The target was a bacterial PIN domain-containing protein with the sequence: MQNVALIDSGPVVALFNTNDRFHKSTYKFIKSYKGSLFSSWPVVTEVVYLLSFSIDAQSDFLEWIERGSIQILDIQLEDLRYIKTRMKKYSDLSMDLADASLMCIAERQGIERIISIDSDFSIYKTLKGKFLQNLLKV

The starting binder was an antibody Fv with the sequence: VH: EVTLKESGPALVKPTQTLTLTCTFSGFSVSKAIGEAGWIRQPPGKALEWLANIDVVDDKYYNPSLKNRLTISKDTSKNQVVLTMTNMDPVDTATYYCARYTLIDDVVWGQGTMVTVSS VL: DIQMTQSPSSLSASVGDRVTITCLASEDLGNRLAWYQQKPGKAPKLLIYAADYLDSGVPSRFSGSGSGTDYTLTISSLQPEDFATYYCQQYVSDVWTFGGGTKVEIK

Predicted structure:
Amino acid sequence: MQNVALIDSGPVVALFNTNDRFHKSTYKFIKSYKGSLFSSWPVVTEVVYLLSFSIDAQSDFLEWIERGSIQILDIQLEDLRYIKTRMKKYSDLSMDLADASLMCIAERQGIERIISIDSDFSIYKTLKGKFLQNLLKV
Amino acid sequence: EVTLKESGPALVKPTQTLTLTCTFSGFSVSKAIGEAGWIRQPPGKALEWLANIDVVDDKYYNPSLKNRLTISKDTSKNQVVLTMTNMDPVDTATYYCARYTLIDDVVWGQGTMVTVSS
Amino acid sequence: DIQMTQSPSSLSASVGDRVTITCLASEDLGNRLAWYQQKPGKAPKLLIYAADYLDSGVPSRFSGSGSGTDYTLTISSLQPEDFATYYCQQYVSDVWTFGGGTKVEIK
């Protein structure tokens, strides 16, 4: 059985921001998670932006990636058709590039599980009409 | 750079309570996503984990010793404190504090030798 | 509690030998396993974290491998400064545990 999950910006920001209301629950979840974690460069950019209150938090996040705790996967030019279509389909939820990139990676890599605080992932469907299983209960 | 220093008595009499303090130097916002704890090593023997306190102040103890151990954190002094009751000569060991994190390297103190004898 | 079984408990080796030390866990660690080197009178020194990542400044002759419940520390060409005791440690559960140690001796 494959032990992989995508991780969204929300949990990562909660992990590196001690004042986040989800900090404790996210810390406990990540501490106990035994599988591989995957994300995207759009998510990395969003996290760095949201951690702009502290260069140390930004640096610690980037070191977490550097040490192999999370693998960052590429988005290619040919993925933009998929991404544009998904962002338009879910424009009422303000699907951003980070969310769309995760759905793109899920489709290409066959990843079925996600770690997210955002309830919008309970609405986003793959092209085959499936939901990603959100492992994080907040 | 984060460094840890243990402090406490080098000699304790049997039945007394041992109090050890670990003082952290160096800062990172990410300290909040890690754990601090205590490990001991009797002379010539293996490492034995004693207790941890995590970033959200949950406490974890070695089950064989949990009725004798108390760990606490004093964030105002940047310290982690261990108490161990009812000391016995078999508790003679070098006591280390250590910090473990999800994103930082593991850091150990130099250790402090505690001898339990009359 | 996660039980950690480390083997062998001791070994004798010559400079230049390839040394392999194993650590078996009673349950899946998710690669949250560290390897330490300890010389007499000194605190343990971290060598490997996350099963296979070398700590900063650790010589490349050290490597970690394995997954799940089975983990290995390898020293590809033993050097005089490598004679020490080695410990594995899991840091996945709320109760941390160490292996019993492996003493690597000159011979």

The site was largely helical. The VH loops covered target Leu15, Phe16, Tyr27 and Trp64 and formed salt bridges with Lys28 and Lys31, while VL reached Lys31, Lys34, Arg67 and Gly68. Binder residues are marked VH or VL, unmarked residues are the target's, and numbering is sequential along each chain. All structures and outcomes were computed, not measured. Each candidate was built on the best design so far, the template, and compared with it.

The first candidate carried tyrosine in place of VH Leu102, which lay against Tyr27 and Lys31, and threonine in place of VH Ile103, which touched Phe16, Trp64 and Arg67. The pair was expected to lower affinity sharply. No reliable pose emerged, so contacts could not explain the loss.

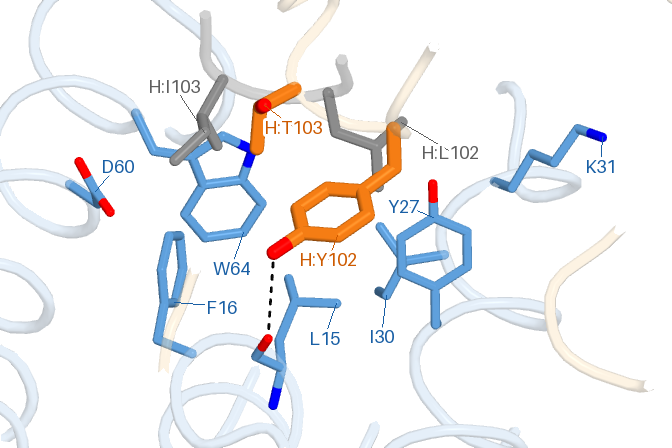
Tyrosine at VH 102 and threonine at VH 103 near Phe16, Tyr27 and Trp64, with old side chains gray, new ones orange and target residues blue. These views use one predicted model apiece and draw its polar contacts as dashes; only those that persist from model to model count as bonds in the text.

Glutamate in place of VH Asp105, which grazed Arg67, was paired with tryptophan in place of VL Gly30, which grazed Lys34. The predicted effect on binding was about neutral, and the template was kept. The tryptophan rested on Lys34 and Gly35, but the glutamate lay near the like-charged Glu63, and VL lost hydrogen bonds to Lys34 and Ile30. These changes may have cancelled out.

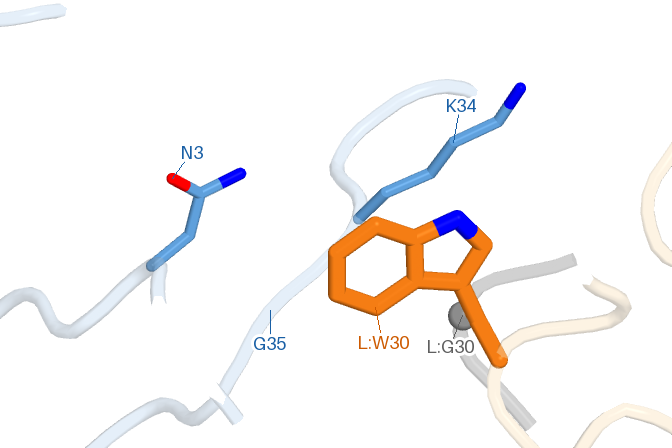
Tryptophan at VL 30 with Lys34 and Gly35.

The next candidate had tyrosine in place of VH Ser28, which had no stable contact, and glutamate in place of VL Val92, which leaned on Lys34. Predicted binding moved downward. The complex was too uncertain to show why, or whether the glutamate could pair with the lysine.

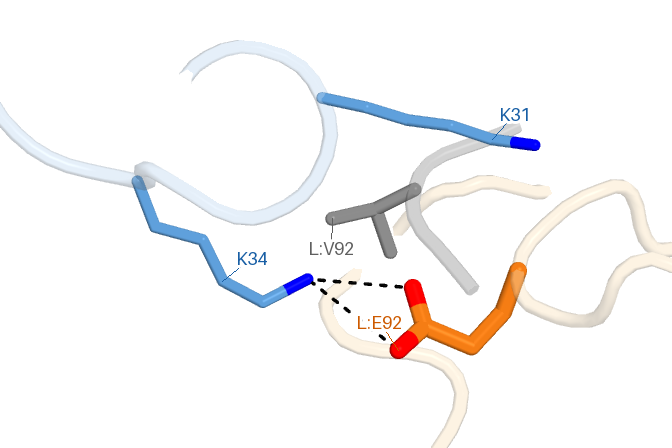
Glutamate at VL 92 with Lys31 and Lys34.

Arginine in place of VH Lys31, which made no lasting contact, was combined with tyrosine in place of VL Gly30, at the edge of Lys34. This binder was predicted to hold the target better and became the template. The arginine lay against Asp56 and formed a salt bridge with Asp60, the tyrosine covered Lys34, and contacts with Arg67 grew. The hydrogen bonds lost with tryptophan at VL 30 were lost again, but reaching an acidic patch and covering the lysine's aliphatic stem plausibly outweighed them.

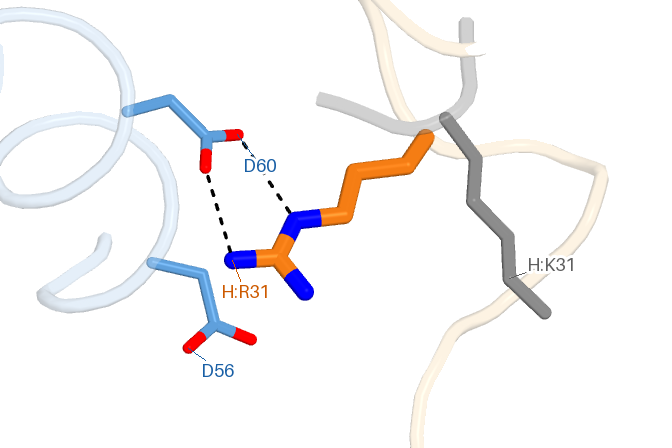
Arginine at VH 31 with Asp56 and Asp60.

Threonine was then put in place of VH Ile33, which now touched Phe16 and Asp60, and arginine in place of VL Tyr53, which rested on Gly68. Together they were a predicted improvement for binding, and both were carried forward. The threonine kept Phe16 and hydrogen-bonded to Asp60, the arginine bonded to the backbone of Arg67 and Gly68, and VH Glu35 bonded to Tyr27. With both a methyl and a hydroxyl, threonine may suit this border between an aromatic ring and a carboxylate.

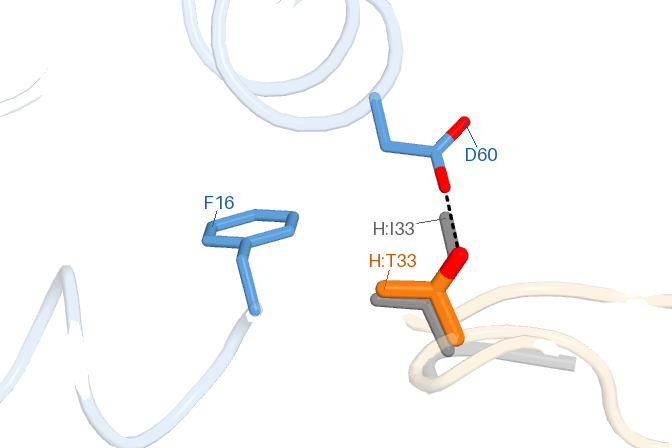
Threonine at VH 33 with Phe16 and Asp60.

Arginine in place of VL Tyr49, a framework residue that lay on Arg67 and bonded to its backbone, came with proline in place of VL Arg53, which bonded to the backbone of Arg67 and Gly68. In predicted binding, this was a step backward from the template. The new arginine stood close to Arg67, the proline made no stable contact, and VH Asp104 lost its backbone bond to Arg67. Charge repulsion and proline's inability to donate hydrogen bonds were likely causes.

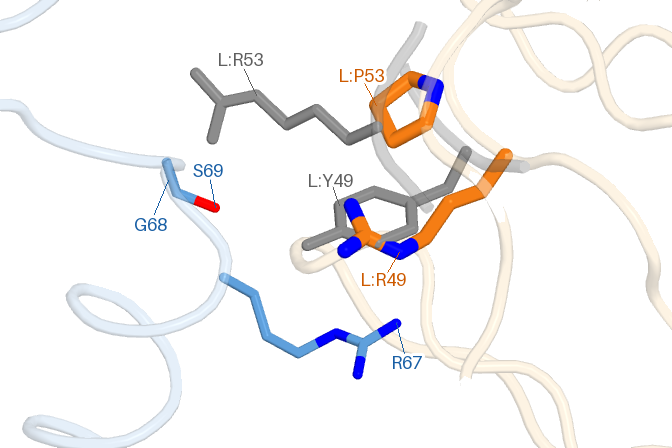
Arginine at VL 49 and proline at VL 53 with Arg67 and Gly68.

In CDR-H2, glutamate went in place of VH Asp54, which touched Tyr27 and bridged Lys28 and Lys31, and isoleucine in place of VH Val56, which lay on Lys24 and Tyr27. The substitutions were expected to leave affinity about intact and were not retained. The isoleucine added contact with Lys28, but that lysine lost its salt bridge to VH 54 and its hydrogen bond to VH Tyr60. Extra packing and new CDR-H1 backbone bonds apparently only offset the polar losses.

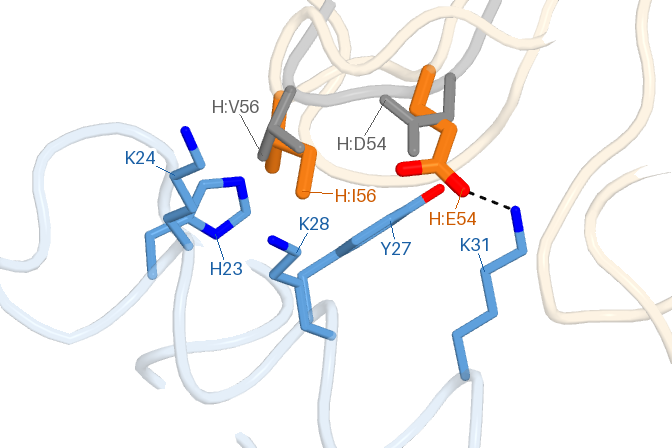
Glutamate at VH 54 and isoleucine at VH 56 with Lys24, Tyr27, Lys28 and Lys31.

Tryptophan in place of VH Asp105, which lay on Arg67 near the like-charged Glu63, accompanied glutamate in place of VL Asp94, a salt-bridge partner of Lys31. The computed effect was favorable for binding, and this candidate became the template. The tryptophan only brushed Arg67, the glutamate had no stable partner, and some bonds to Lys28 were lost, so the contacts explained the gain poorly. Less repulsion from Glu63 and a new salt bridge from VH Asp104 to Arg67 may have contributed.

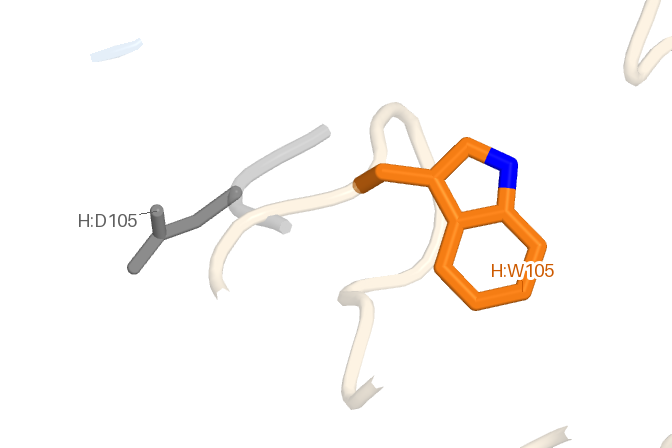
Tryptophan at VH 105, with the previous binder laid onto the new pose and no target residue close enough to draw.

Another candidate bore lysine in place of VH Asp58, which paired with Lys28, and histidine in place of VH Tyr60, then only skimming Lys31. The predicted direction for binding was downward. The histidine remained marginal, and the lysine found no partner. Reversing a charge that had complemented Lys28 was the likelier cause, although it was not tested alone.

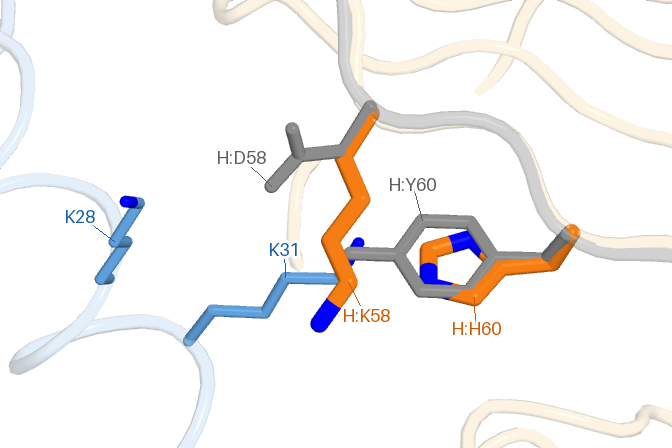
Lysine at VH 58 and histidine at VH 60 with Lys28 and Lys31.

In CDR-H3, alanine in place of VH Ile103, which by now only grazed Ser69, was joined by glycine in place of VH Asp104, which bridged to Arg67. This binder was predicted to hold the target less well than the template. The alanine touched Arg67, but the salt bridge disappeared, as did the hydrogen bond from VL Tyr49. A looser hold on Arg67, perhaps with a more flexible loop, could account for the decline.

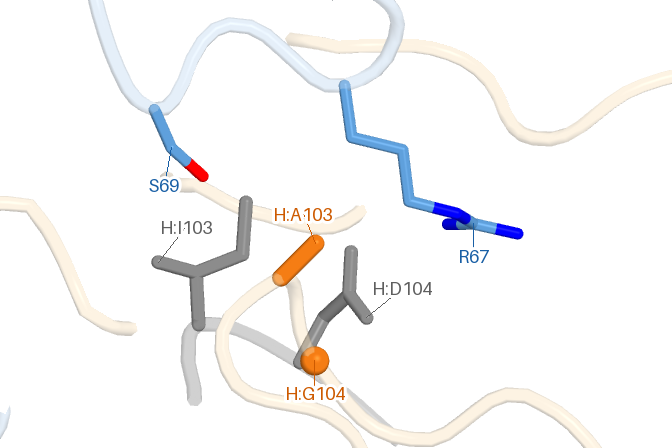
Alanine at VH 103 and glycine at VH 104 with Arg67 and Ser69.

Arginine was next put in place of VH Thr33, which touched Phe16 and bonded to Asp60, and glutamine in place of VL Tyr30, which covered Lys34. The pair was a large predicted setback for binding. Both new residues kept those neighbors, but the arginine formed neither a hydrogen bond nor a salt bridge with Asp60, and VL Arg32 lost its bond to the Lys31 backbone. Arginine may have been too long for this spot, and glutamine a poorer cover than a ring.

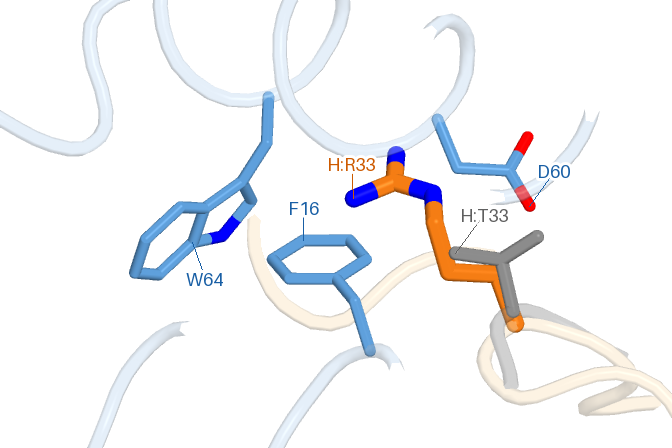
Arginine at VH 33 with Phe16, Asp60 and Trp64.

Alanine in place of VH Ile103 was tried again, now with aspartate in place of VH Trp105; the outgoing residues only brushed Ser69 and Arg67, respectively. In predicted binding, this was an improvement over the template, which it replaced. The alanine nestled against Glu63, Trp64 and Arg67, and its backbone bonded to Arg67. The restored aspartate, although near Glu63, took over the Arg67 salt bridge from VH Asp104, and polar contacts with Lys28 and Lys31 returned. The smaller pair probably let the loop seat more closely.

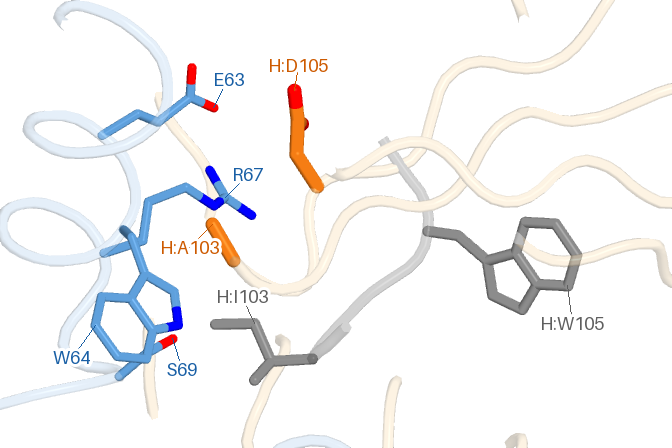
Alanine at VH 103 and aspartate at VH 105 with Glu63, Trp64 and Arg67, the previous binder laid onto the new pose.

In CDR-H1, tyrosine went in place of VH Arg31, which touched Asp56 and bridged to Asp60, and alanine in place of VH Thr33, which engaged Phe16 and Asp60. The substitutions were expected to lower affinity. The tyrosine lay on Ala57 and hydrogen-bonded to Asp60, while the alanine lost touch with the target. A neutral hydrogen bond was presumably a poor exchange for the charge pair and the threonine's contacts.

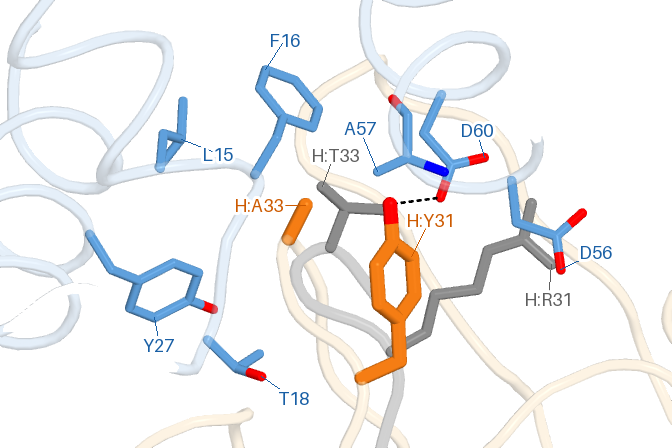
Tyrosine at VH 31 and alanine at VH 33 with Phe16, Asp56, Ala57 and Asp60.

Tyrosine in place of VH Val55, which rested on Tyr27, was combined with isoleucine in place of VH Val56, which rested on Lys24 and Tyr27. Computed binding shifted downward. The tyrosine met Thr18 and His23 instead of Tyr27, and Lys28 again gained the isoleucine's contact while losing its bonds to VH 54 and VH Tyr60. Since the isoleucine had earlier been part of a neutral pair, the bulky tyrosine was the more likely burden.

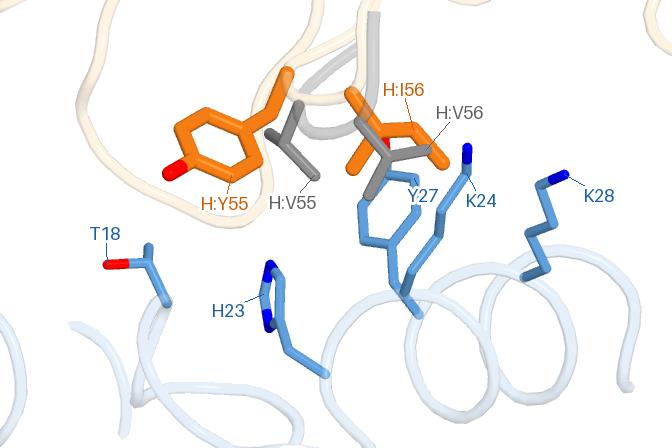
Tyrosine at VH 55 and isoleucine at VH 56 with Thr18, His23, Tyr27 and Lys28.

Alanine in place of VH Asp58, a partner of Lys28, came with aspartate in place of VL Arg32, which bonded to the backbone of Lys31 and Tyr33 beside the like-charged Lys34. The predicted effect was strongly unfavorable for binding. The aspartate formed a salt bridge with Lys34, but the backbone bonds vanished, and Lys28 lost its links to VH 54, 58 and 60. The new charge pair seemingly could not replace these networks.

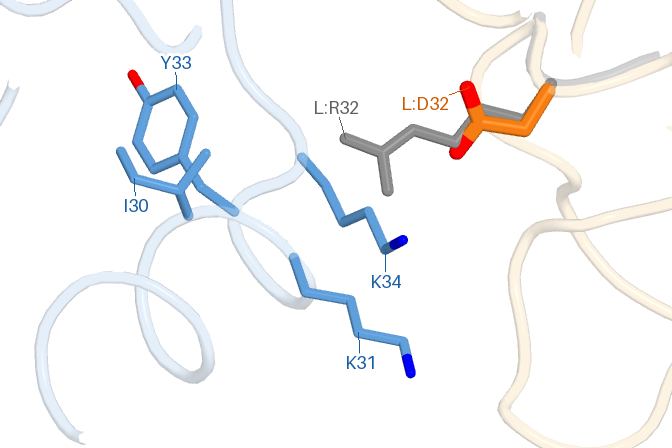
Aspartate at VL 32 with Lys31, Tyr33 and Lys34.

Lysine in place of VH Asp105, which bridged to Arg67 near Glu63, was paired with aspartate in place of VL Tyr49, which lay on Arg67 and bonded to its backbone. This binder was predicted to hold the target far less well than the template. The salt bridge passed to the new aspartate, while the lysine lay against Arg67 without pairing with Glu63. Hydrogen bonds to Arg67 from VL 49 and VH Asp104 were lost, and VL Arg53 now sat near its charge. Lost bonds and crowded positive charges probably both mattered.

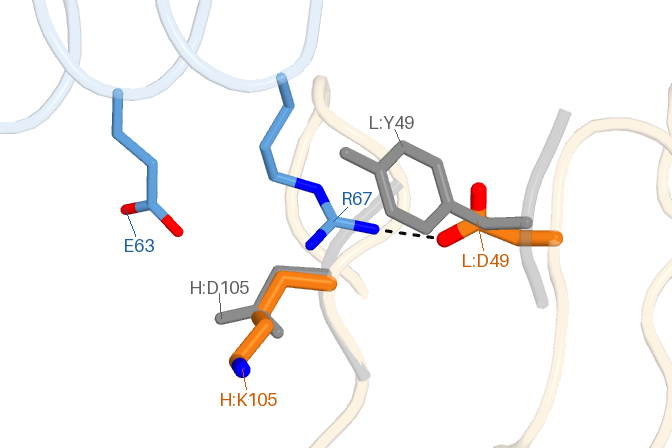
Lysine at VH 105 and aspartate at VL 49 with Glu63 and Arg67.

Histidine was put in place of VH Leu102, which touched Leu15 and Tyr27 and made a backbone bond to Ser69, and valine in place of VH Ala103, which sat against Glu63, Trp64 and Arg67. The pair was a large setback for modelled binding. The histidine kept Leu15 but left Tyr27 and Ser69 for Phe16 and Trp64, and the valine lost Glu63. Together with the earlier tyrosine at VH 102, this suggested that polar rings fit poorly there, though VH 103 changed both times.

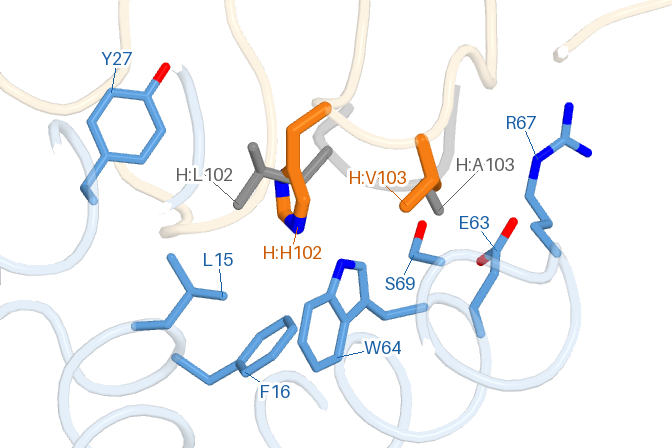
Histidine at VH 102 and valine at VH 103 with Leu15, Phe16, Tyr27, Trp64 and Arg67.

The best design overall differed from the start by VH Arg31, VH Thr33, VH Ala103, VL Tyr30, VL Arg53 and VL Glu94. It had a confidently modelled interface and was predicted to bind far better than the start. Its sequence was: VH: EVTLKESGPALVKPTQTLTLTCTFSGFSVSRATGEAGWIRQPPGKALEWLANIDVVDDKYYNPSLKNRLTISKDTSKNQVVLTMTNMDPVDTATYYCARYTLADDVVWGQGTMVTVSS VL: DIQMTQSPSSLSASVGDRVTITCLASEDLYNRLAWYQQKPGKAPKLLIYAADRLDSGVPSRFSGSGSGTDYTLTISSLQPEDFATYYCQQYVSEVWTFGGGTKVEIK

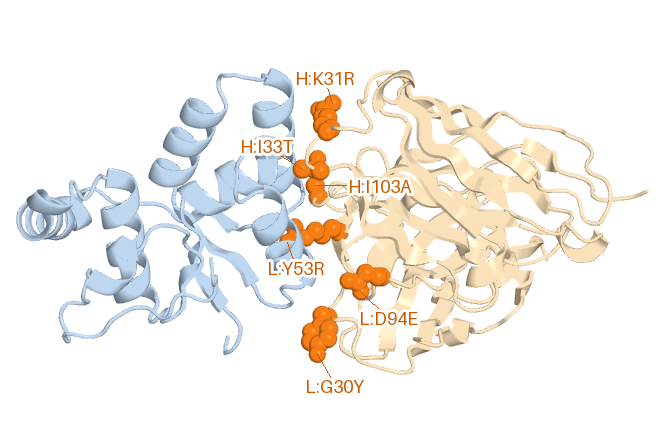
The whole final complex, with the target pale blue, the binder pale orange and side chains that differ from the start as orange spheres.

Because substitutions came in pairs, preferences at single positions remained inferences. At the hydrophobic center, the predictions favored modest aliphatic side chains: leucine at VH 102 against Leu15 and Tyr27, valine at VH 55 against Tyr27, and alanine at VH 103 against Trp64, provided aspartates followed at VH 104 and 105 to hold Arg67. Around it, they favored acids at VH 35, 54 and 58 facing Lys28 and Lys31, and arginine at VH 31 with threonine at VH 33 facing Asp60. They also favored tyrosine at VL 30 over Lys34, and hydrogen-bond donors to the target backbone in VL Arg32, VL Tyr49 and VL Arg53. They disfavored polar rings at VH 102, bulk at VH 33 or 55, removal of the acids at VH 58 or 104, and trading backbone hydrogen bonds for an isolated salt bridge.